Engineer: The target is a DUF2147 domain-containing protein from Gammaproteobacteria: MKMPLISTSLSVLCGLLLLTTAQAADPHSPVGQWKTIDDKSGKPKSIVQITEDNGILTGKIVELLEGAAEKTCSKCEGNLQDKPLVGMRILWDLKKDGDEWIDGKIFNPADGGTYTSKAKLSSNGKTLEVTGKWMFFSKQQQWQRVN

The starting antibody Fv, numbered sequentially along each heavy (HC) and light (LC) chain, is: VH: QVQLQQSGADLVRPGASVKLSCTASGFTFTNYLMHWVKQRPEQGLEWIGRIDPDNGKAKYAPKFQDKATLTADTSSNTAYLQLSSLTSEDTAVYYCGRGDQAGSWGQGTTLTVSS VL: DIVMTQSQKLMSTSVGDRVSITCKASQIVGYRVAWYQQKPGQSPKPLIYLADERETGVPDRFTGSGSGTDFTLTINNVQSDDLADYFCLQYRQMPLTFGAGTKLELK

The two are predicted to dock like this:
Amino acid sequence: MKMPLISTSLSVLCGLLLLTTAQAADPHSPVGQWKTIDDKSGKPKSIVQITEDNGILTGKIVELLEGAAEKTCSKCEGNLQDKPLVGMRILWDLKKDGDEWIDGKIFNPADGGTYTSKAKLSSNGKTLEVTGKWMFFSKQQQWQRVN
Amino acid sequence: QVQLQQSGADLVRPGASVKLSCTASGFTFTNYLMHWVKQRPEQGLEWIGRIDPDNGKAKYAPKFQDKATLTADTSSNTAYLQLSSLTSEDTAVYYCGRGDQAGSWGQGTTLTVSS
Amino acid sequence: DIVMTQSQKLMSTSVGDRVSITCKASQIVGYRVAWYQQKPGQSPKPLIYLADERETGVPDRFTGSGSGTDFTLTINNVQSDDLADYFCLQYRQMPLTFGAGTKLELK
Repeated sequence: MKMPLISTSLSVLCGLLLLTTAQAADPHSPVGQWKTIDDKSGKPKSIVQITEDNGILTGKIVELLEGAAEKTCSKCEGNLQDKPLVGMRILWDLKKDGDEWIDGKIFNPADGGTYTSKAKLSSNGKTLEVTGKWMFFSKQQQWQRVN
Repeated sequence: QVQLQQSGADLVRPGASVKLSCTASGFTFTNYLMHWVKQRPEQGLEWIGRIDPDNGKAKYAPKFQDKATLTADTSSNTAYLQLSSLTSEDTAVYYCGRGDQAGSWGQGTTLTVSS
Repeated sequence: DIVMTQSQKLMSTSVGDRVSITCKASQIVGYRVAWYQQKPGQSPKPLIYLADERETGVPDRFTGSGSGTDFTLTINNVQSDDLADYFCLQYRQMPLTFGAGTKLELK
């Protein structure tokens, strides 16, 4: 008979490891995951993950949803032409200024344009108003926080 | 609903200045660029410039750099086009427009420069 | 400055026809072209942006196409309400520049 108990399971407790429970989103921070809406269909288009490093926000598309018209950037130029949307950095350089996040950039894969961006978080932390301005285009979107 | 209401028709003398207005409603004024366009029957549509009401900064077509001044008043949600040293070439319809893909335009203001 | 050339100033057509209005840019503008409709005494009405995207509420008989330097607005099954001036706009770079327009009228 075989079983050395040493397996030891106990060390098991090492399994410790245990569960890292996901922290609840900070309602005062844009960090987290956000659902975007397709302008034409009104349906959810993507999930964007916003992260922070030294007070600077960066956002990437992490998932495409039913409202997404394409999986690649067909109207992009240069090295982004026809690149996959999932994994694409679309938001960067946003810096906190009072209750807003300003002087950032947002890339819109639908038109291939990079816009100067700012973001404002709703008081309950569930909605992020994202604006972009470039040359003569300006756009405002409402992103919804993902649970 | 998005609305851009422009000031009424104006008749002015050569050499004067005029300030045309465009009052916005139905959207967050500071989130959008505001454009101005000149239209004459024989010369068509000409872009004058645009202003960002959030910071007051404007950009101009080279042709209008010394003719036009764009300003915005965020307390009244109003964009302004000032034209200086008026001549008969400034007789035109002037449009304001919100700078987005939907392209909302005001109703136009007719300016007549006549002695 | 980028010049937008609409080579046809006037086009005569009949109700039910298919017409194509062209616009050529003097240098590459990619997809950054819009089309507008204007009737006498009215503000310009947007039809197409990004070369081929219809604005909300624009009938699907209006179709934009092209990229780079050569662009076309096609109107299928022309209606009497479509008789107007049509012009293109490039928004690739400042200054923004319009075509001179194409007037669509009945034969």

Analyst: All structures and binding effects here are computed, not measured.

Engineer: Claim: HC N31R + HC D54Y + LC R32T binds better than the starting design. Agree or disagree?

Analyst: Disagree; predicted binding is far worse, so the start remains our reference. There, HC N31 hydrogen-bonds to target E129 and Q140, HC D54 forms a salt bridge with target K118, and LC R32 contacts target W134 and the D111 backbone. The variant cannot be placed reliably, and no single mutation can be blamed.

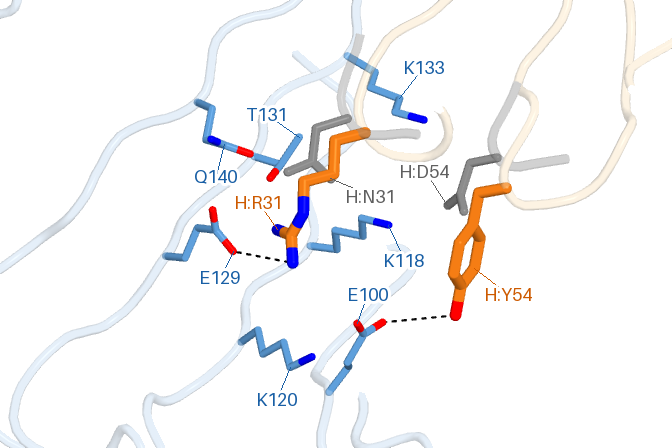
HC N31R and HC D54Y near target K118, E129 and Q140, with old side chains gray, new ones orange and target residues blue. The close-ups each come from a single predicted structure, whose polar contacts are dashed; the text counts only contacts that most of the models share.

Engineer: Is HC Y32E + LC L50I + LC D52S likely to make the binder stickier?

Analyst: No, it is predicted to be far less sticky. HC Y32 lies against target S138, K139 and Q140, whereas glutamate only hydrogen-bonds to S138. Target K75 loses its contacts with LC position 50 and its salt bridges to LC D52 and LC E53. New contacts elsewhere apparently cannot compensate.

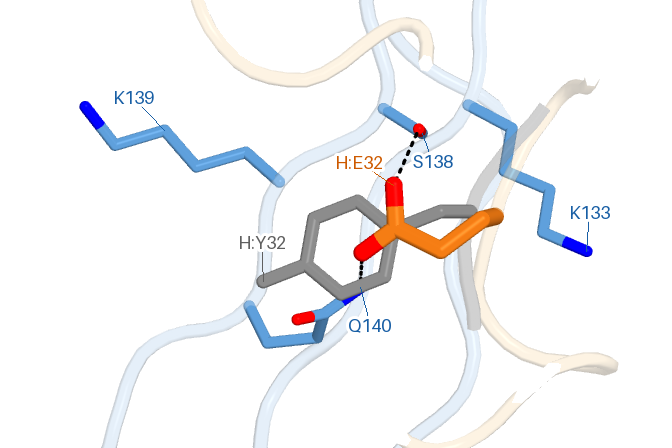
HC Y32E beside target S138, K139 and Q140.

Engineer: Tell me whether HC Y32H + LC L50R + LC R92L gains or loses affinity.

Analyst: It loses a great deal of predicted affinity. The mutations replace that same tyrosine, the leucine against target K75 and D111, and the arginine paired with target E77. An arginine near target K75 might be repelled, but there is no dependable model of this complex.

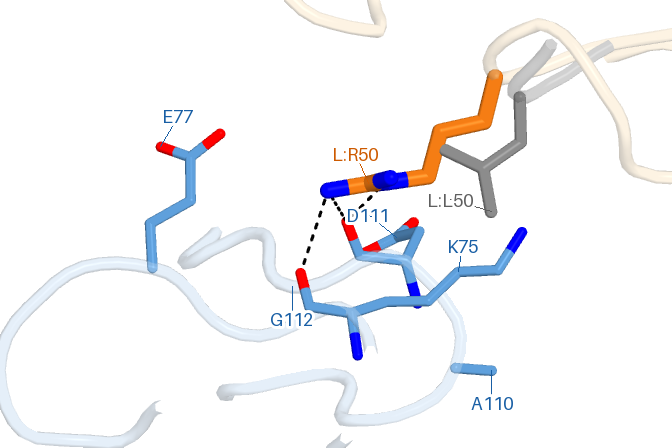
LC L50R near target K75, E77 and D111.

Engineer: Claim: HC H35I binds better than the reference. Agree or disagree?

Analyst: Agree, it is predicted to bind better and becomes the reference. Histidine rests against target F136 and hydrogen-bonds to its backbone, while isoleucine hardly reaches it. LC L50 also stops packing against target K75. These lost contacts do not explain the gain.

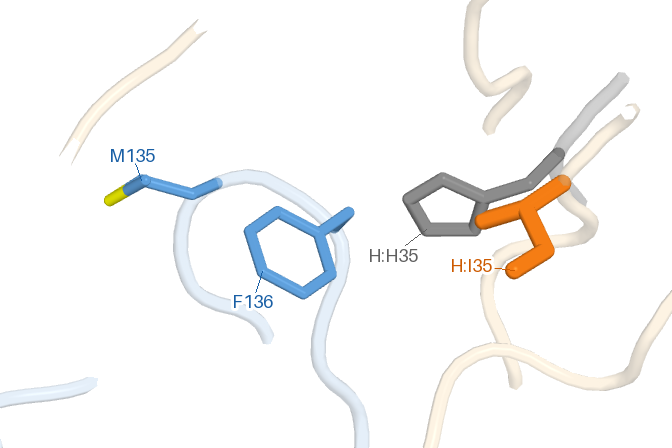
HC H35I beside target M135 and F136.

Engineer: Is HC L33S + LC D52E + LC L96E likely to make it stickier?

Analyst: No, the prediction is far less sticky, with no trustworthy placement. Both leucines contact target F136, and HC L33 also meets target K133 and F137. Serine and glutamate probably suit those greasy rings poorly, though lengthening LC D52, a partner of target K75, could also matter.

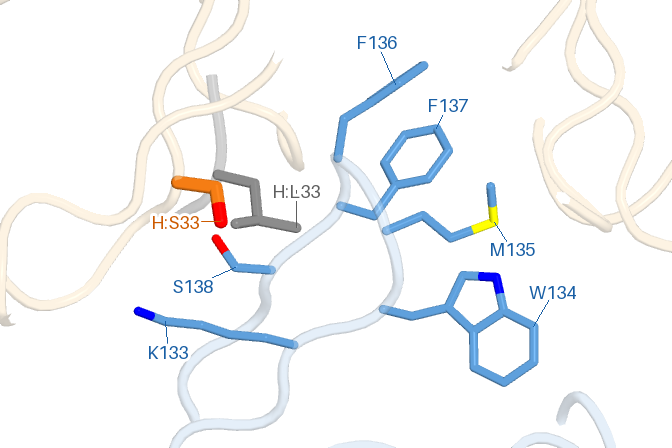
HC L33S near target K133, F136 and F137.

Engineer: Does HC R50P gain or lose affinity?

Analyst: Neither; computed affinity is about unchanged, and the reference stays. Arginine hydrogen-bonds to the target's M135 backbone and leans on F136, whereas proline scarcely touches either. Those contacts may contribute little overall.

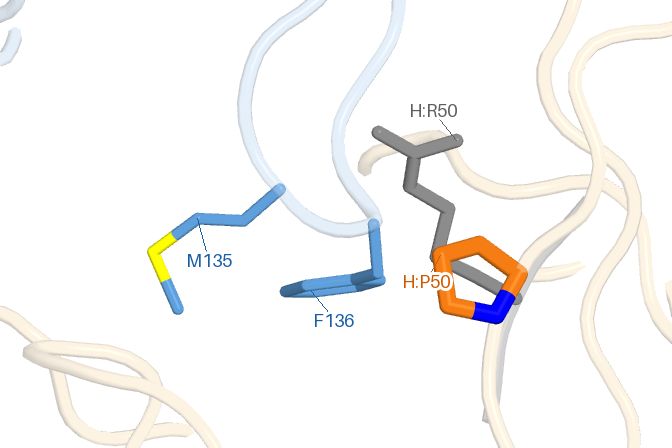
HC R50P beside target M135 and F136.

Engineer: Claim: HC D52E is a better binder. Agree or disagree?

Analyst: Disagree; modelled binding is far worse. Aspartate sits against target K133 and forms a salt bridge with it. Glutamate keeps the charge but nearly loses contact, and HC D54 picks up a bridge to that lysine. The site seems to need aspartate's shorter reach.

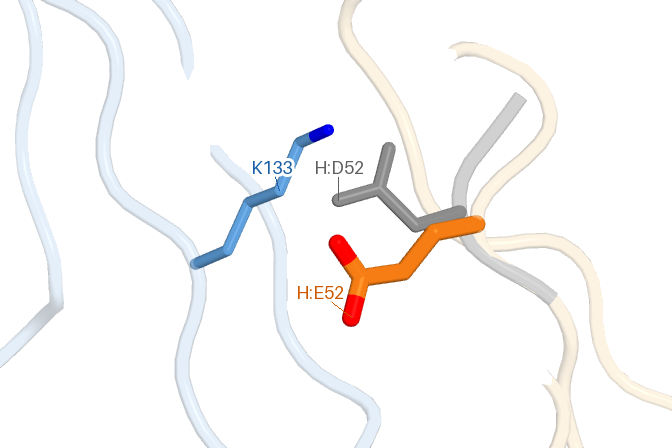
HC D52E beside target K133.

Engineer: Is HC Y32P likely to be stickier?

Analyst: No, it is expected to be far less sticky. Tyrosine covers target S138 and Q140, while proline only grazes S138. Neighboring HC N31 loses its packing against target T131 and gains a backbone hydrogen bond to target K133, suggesting that proline also shifts CDR-H1.

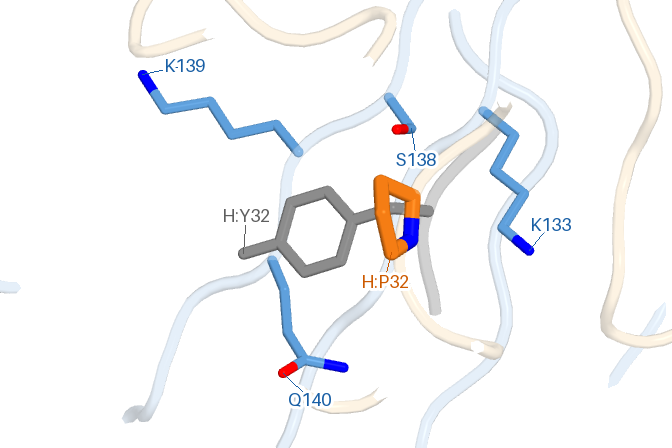
HC Y32P near target K133, S138 and Q140.

Engineer: Tell me whether HC Y32Q gains or loses affinity.

Analyst: It loses predicted affinity, though less than with proline. Glutamine hydrogen-bonds to target S138, but the ring's packing disappears, as does a bond from the HC G99 backbone to that serine. A polar contact seems a poor substitute for a broad aromatic surface.

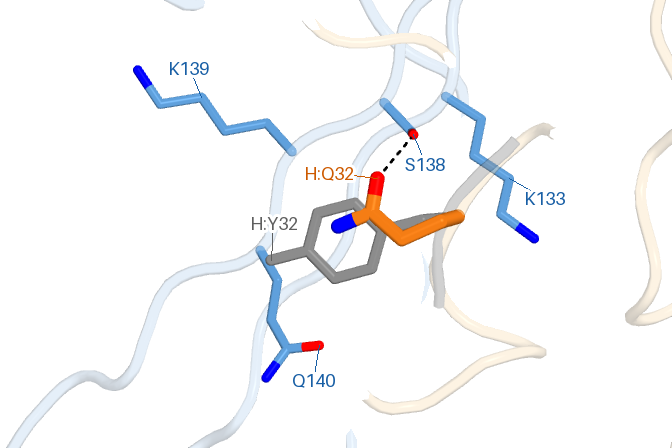
HC Y32Q beside target S138, K139 and Q140.

Engineer: Claim: HC Y32N + HC D52E + HC D54Q beats the reference. Agree or disagree?

Analyst: Disagree; computed binding is far worse, and the binder's placement is uncertain. This step replaces the tyrosine and the aspartates paired with target K133 and K118. HC D52E is already damaging alone, and neutral glutamine at HC position 54 cannot supply a substitute salt bridge.

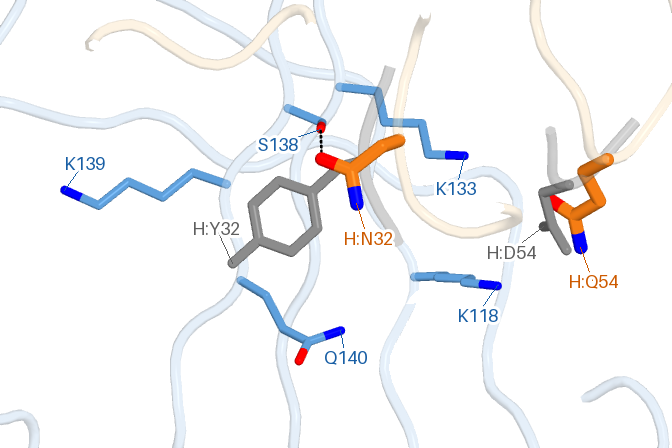
HC Y32N and HC D54Q near target K118, K133 and S138.

Engineer: Is LC L50I likely to make the binder stickier?

Analyst: No, predicted binding is about unchanged, so leucine stays. Both isomers contact target D111. Isoleucine trades a backbone hydrogen bond to target K75 for packing against it, and HC Q101 gains a hydrogen bond to target K139. The loss in the second step therefore probably involves the other mutations.

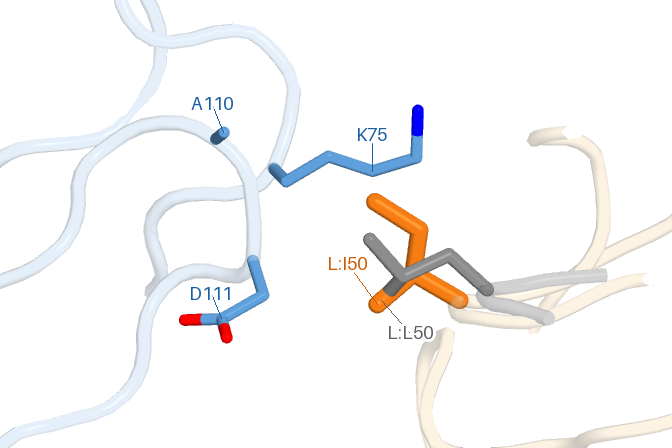
LC L50I beside target K75, A110 and D111.

Engineer: Does HC Q101Y + LC Y91M + LC R92N gain or lose affinity?

Analyst: It gains predicted affinity and becomes the reference. HC Y101 keeps glutamine's hydrogen bond to target D111 and contact with target F137, and adds packing against that aspartate. LC M91 meets target F136 and F137, as tyrosine does. LC N92 gives up the salt bridge to target E77 and only brushes target M135. The added packing may help, but no mutation is isolated here.

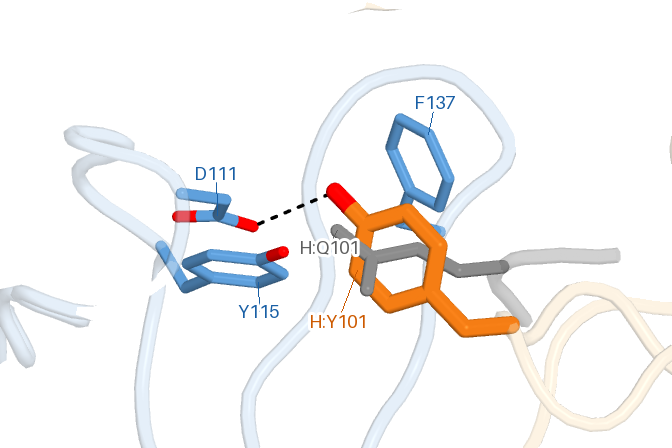
HC Q101Y near target D111, Y115 and F137.

Engineer: Claim: HC I35V binds better than this reference. Agree or disagree?

Analyst: Disagree; the prediction is about equal, and isoleucine stays. Both branched, nonpolar side chains barely reach target F136, which may be why removing a carbon matters little.

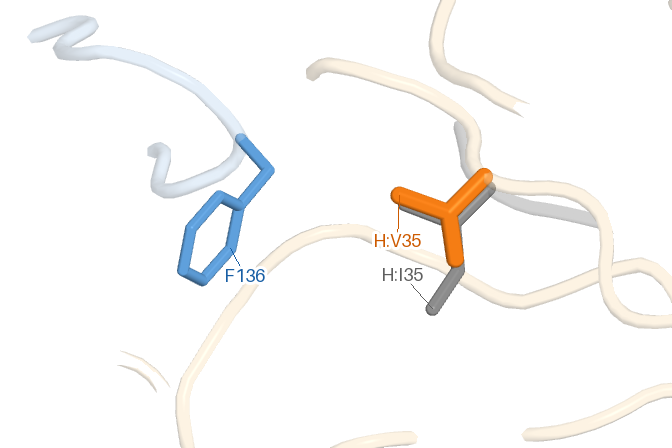
HC I35V beside target F136.

Engineer: Is HC L33Y + LC Y49D + LC R54Q likely to be stickier?

Analyst: No, it is modelled as less sticky. HC position 33 gains packing against target M135 but loses it against target S138. Target K40 loses its packing and hydrogen bond with LC Y49, plus its bond to the LC R54 backbone. Releasing that lysine may be costly, though the bulkier HC Y33 could also contribute.

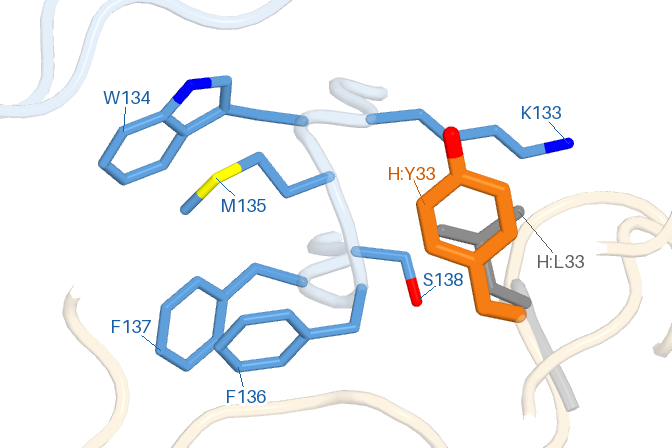
HC L33Y near target M135, F136, F137 and S138.

Engineer: Which design is best overall?

Analyst: HC H35I + HC Q101Y + LC Y91M + LC R92N, predicted to bind far better than the start: VH: QVQLQQSGADLVRPGASVKLSCTASGFTFTNYLMIWVKQRPEQGLEWIGRIDPDNGKAKYAPKFQDKATLTADTSSNTAYLQLSSLTSEDTAVYYCGRGDYAGSWGQGTTLTVSS VL: DIVMTQSQKLMSTSVGDRVSITCKASQIVGYRVAWYQQKPGQSPKPLIYLADERETGVPDRFTGSGSGTDFTLTINNVQSDDLADYFCLQMNQMPLTFGAGTKLELK

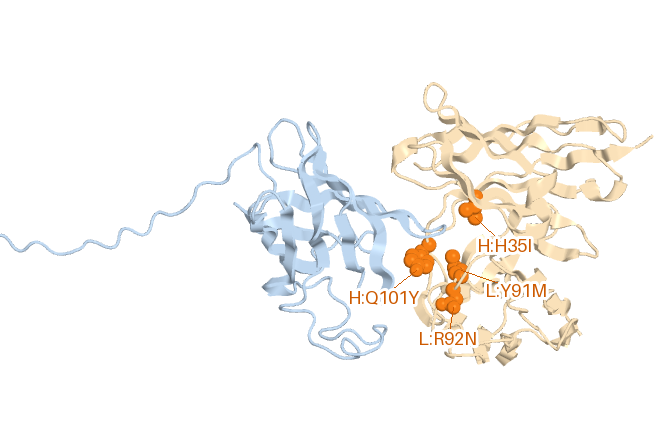
The final complex, with the target pale blue, the binder pale orange and side chains differing from the start as orange spheres.

Engineer: What does this target want from a binder?

Analyst: The predictions favor nonpolar surfaces around target F136 and F137, supplied by HC L33, HC Y101, LC M91 and LC L96, with isoleucine or valine at HC position 35. Single mutations support tyrosine at HC position 32, against target S138 and Q140, and a short acid at HC position 52, against target K133.

Combined mutations suggest, less firmly, keeping HC N31 for target E129 and Q140, HC D54 for target K118, LC D52 for target K75 and LC Y49 for target K40. Position 50 on each binder chain tolerates the substitution tried. The predictions argue against lengthening HC D52, removing the HC Y32 ring and, more tentatively, making the leucines around target F136 polar or charged.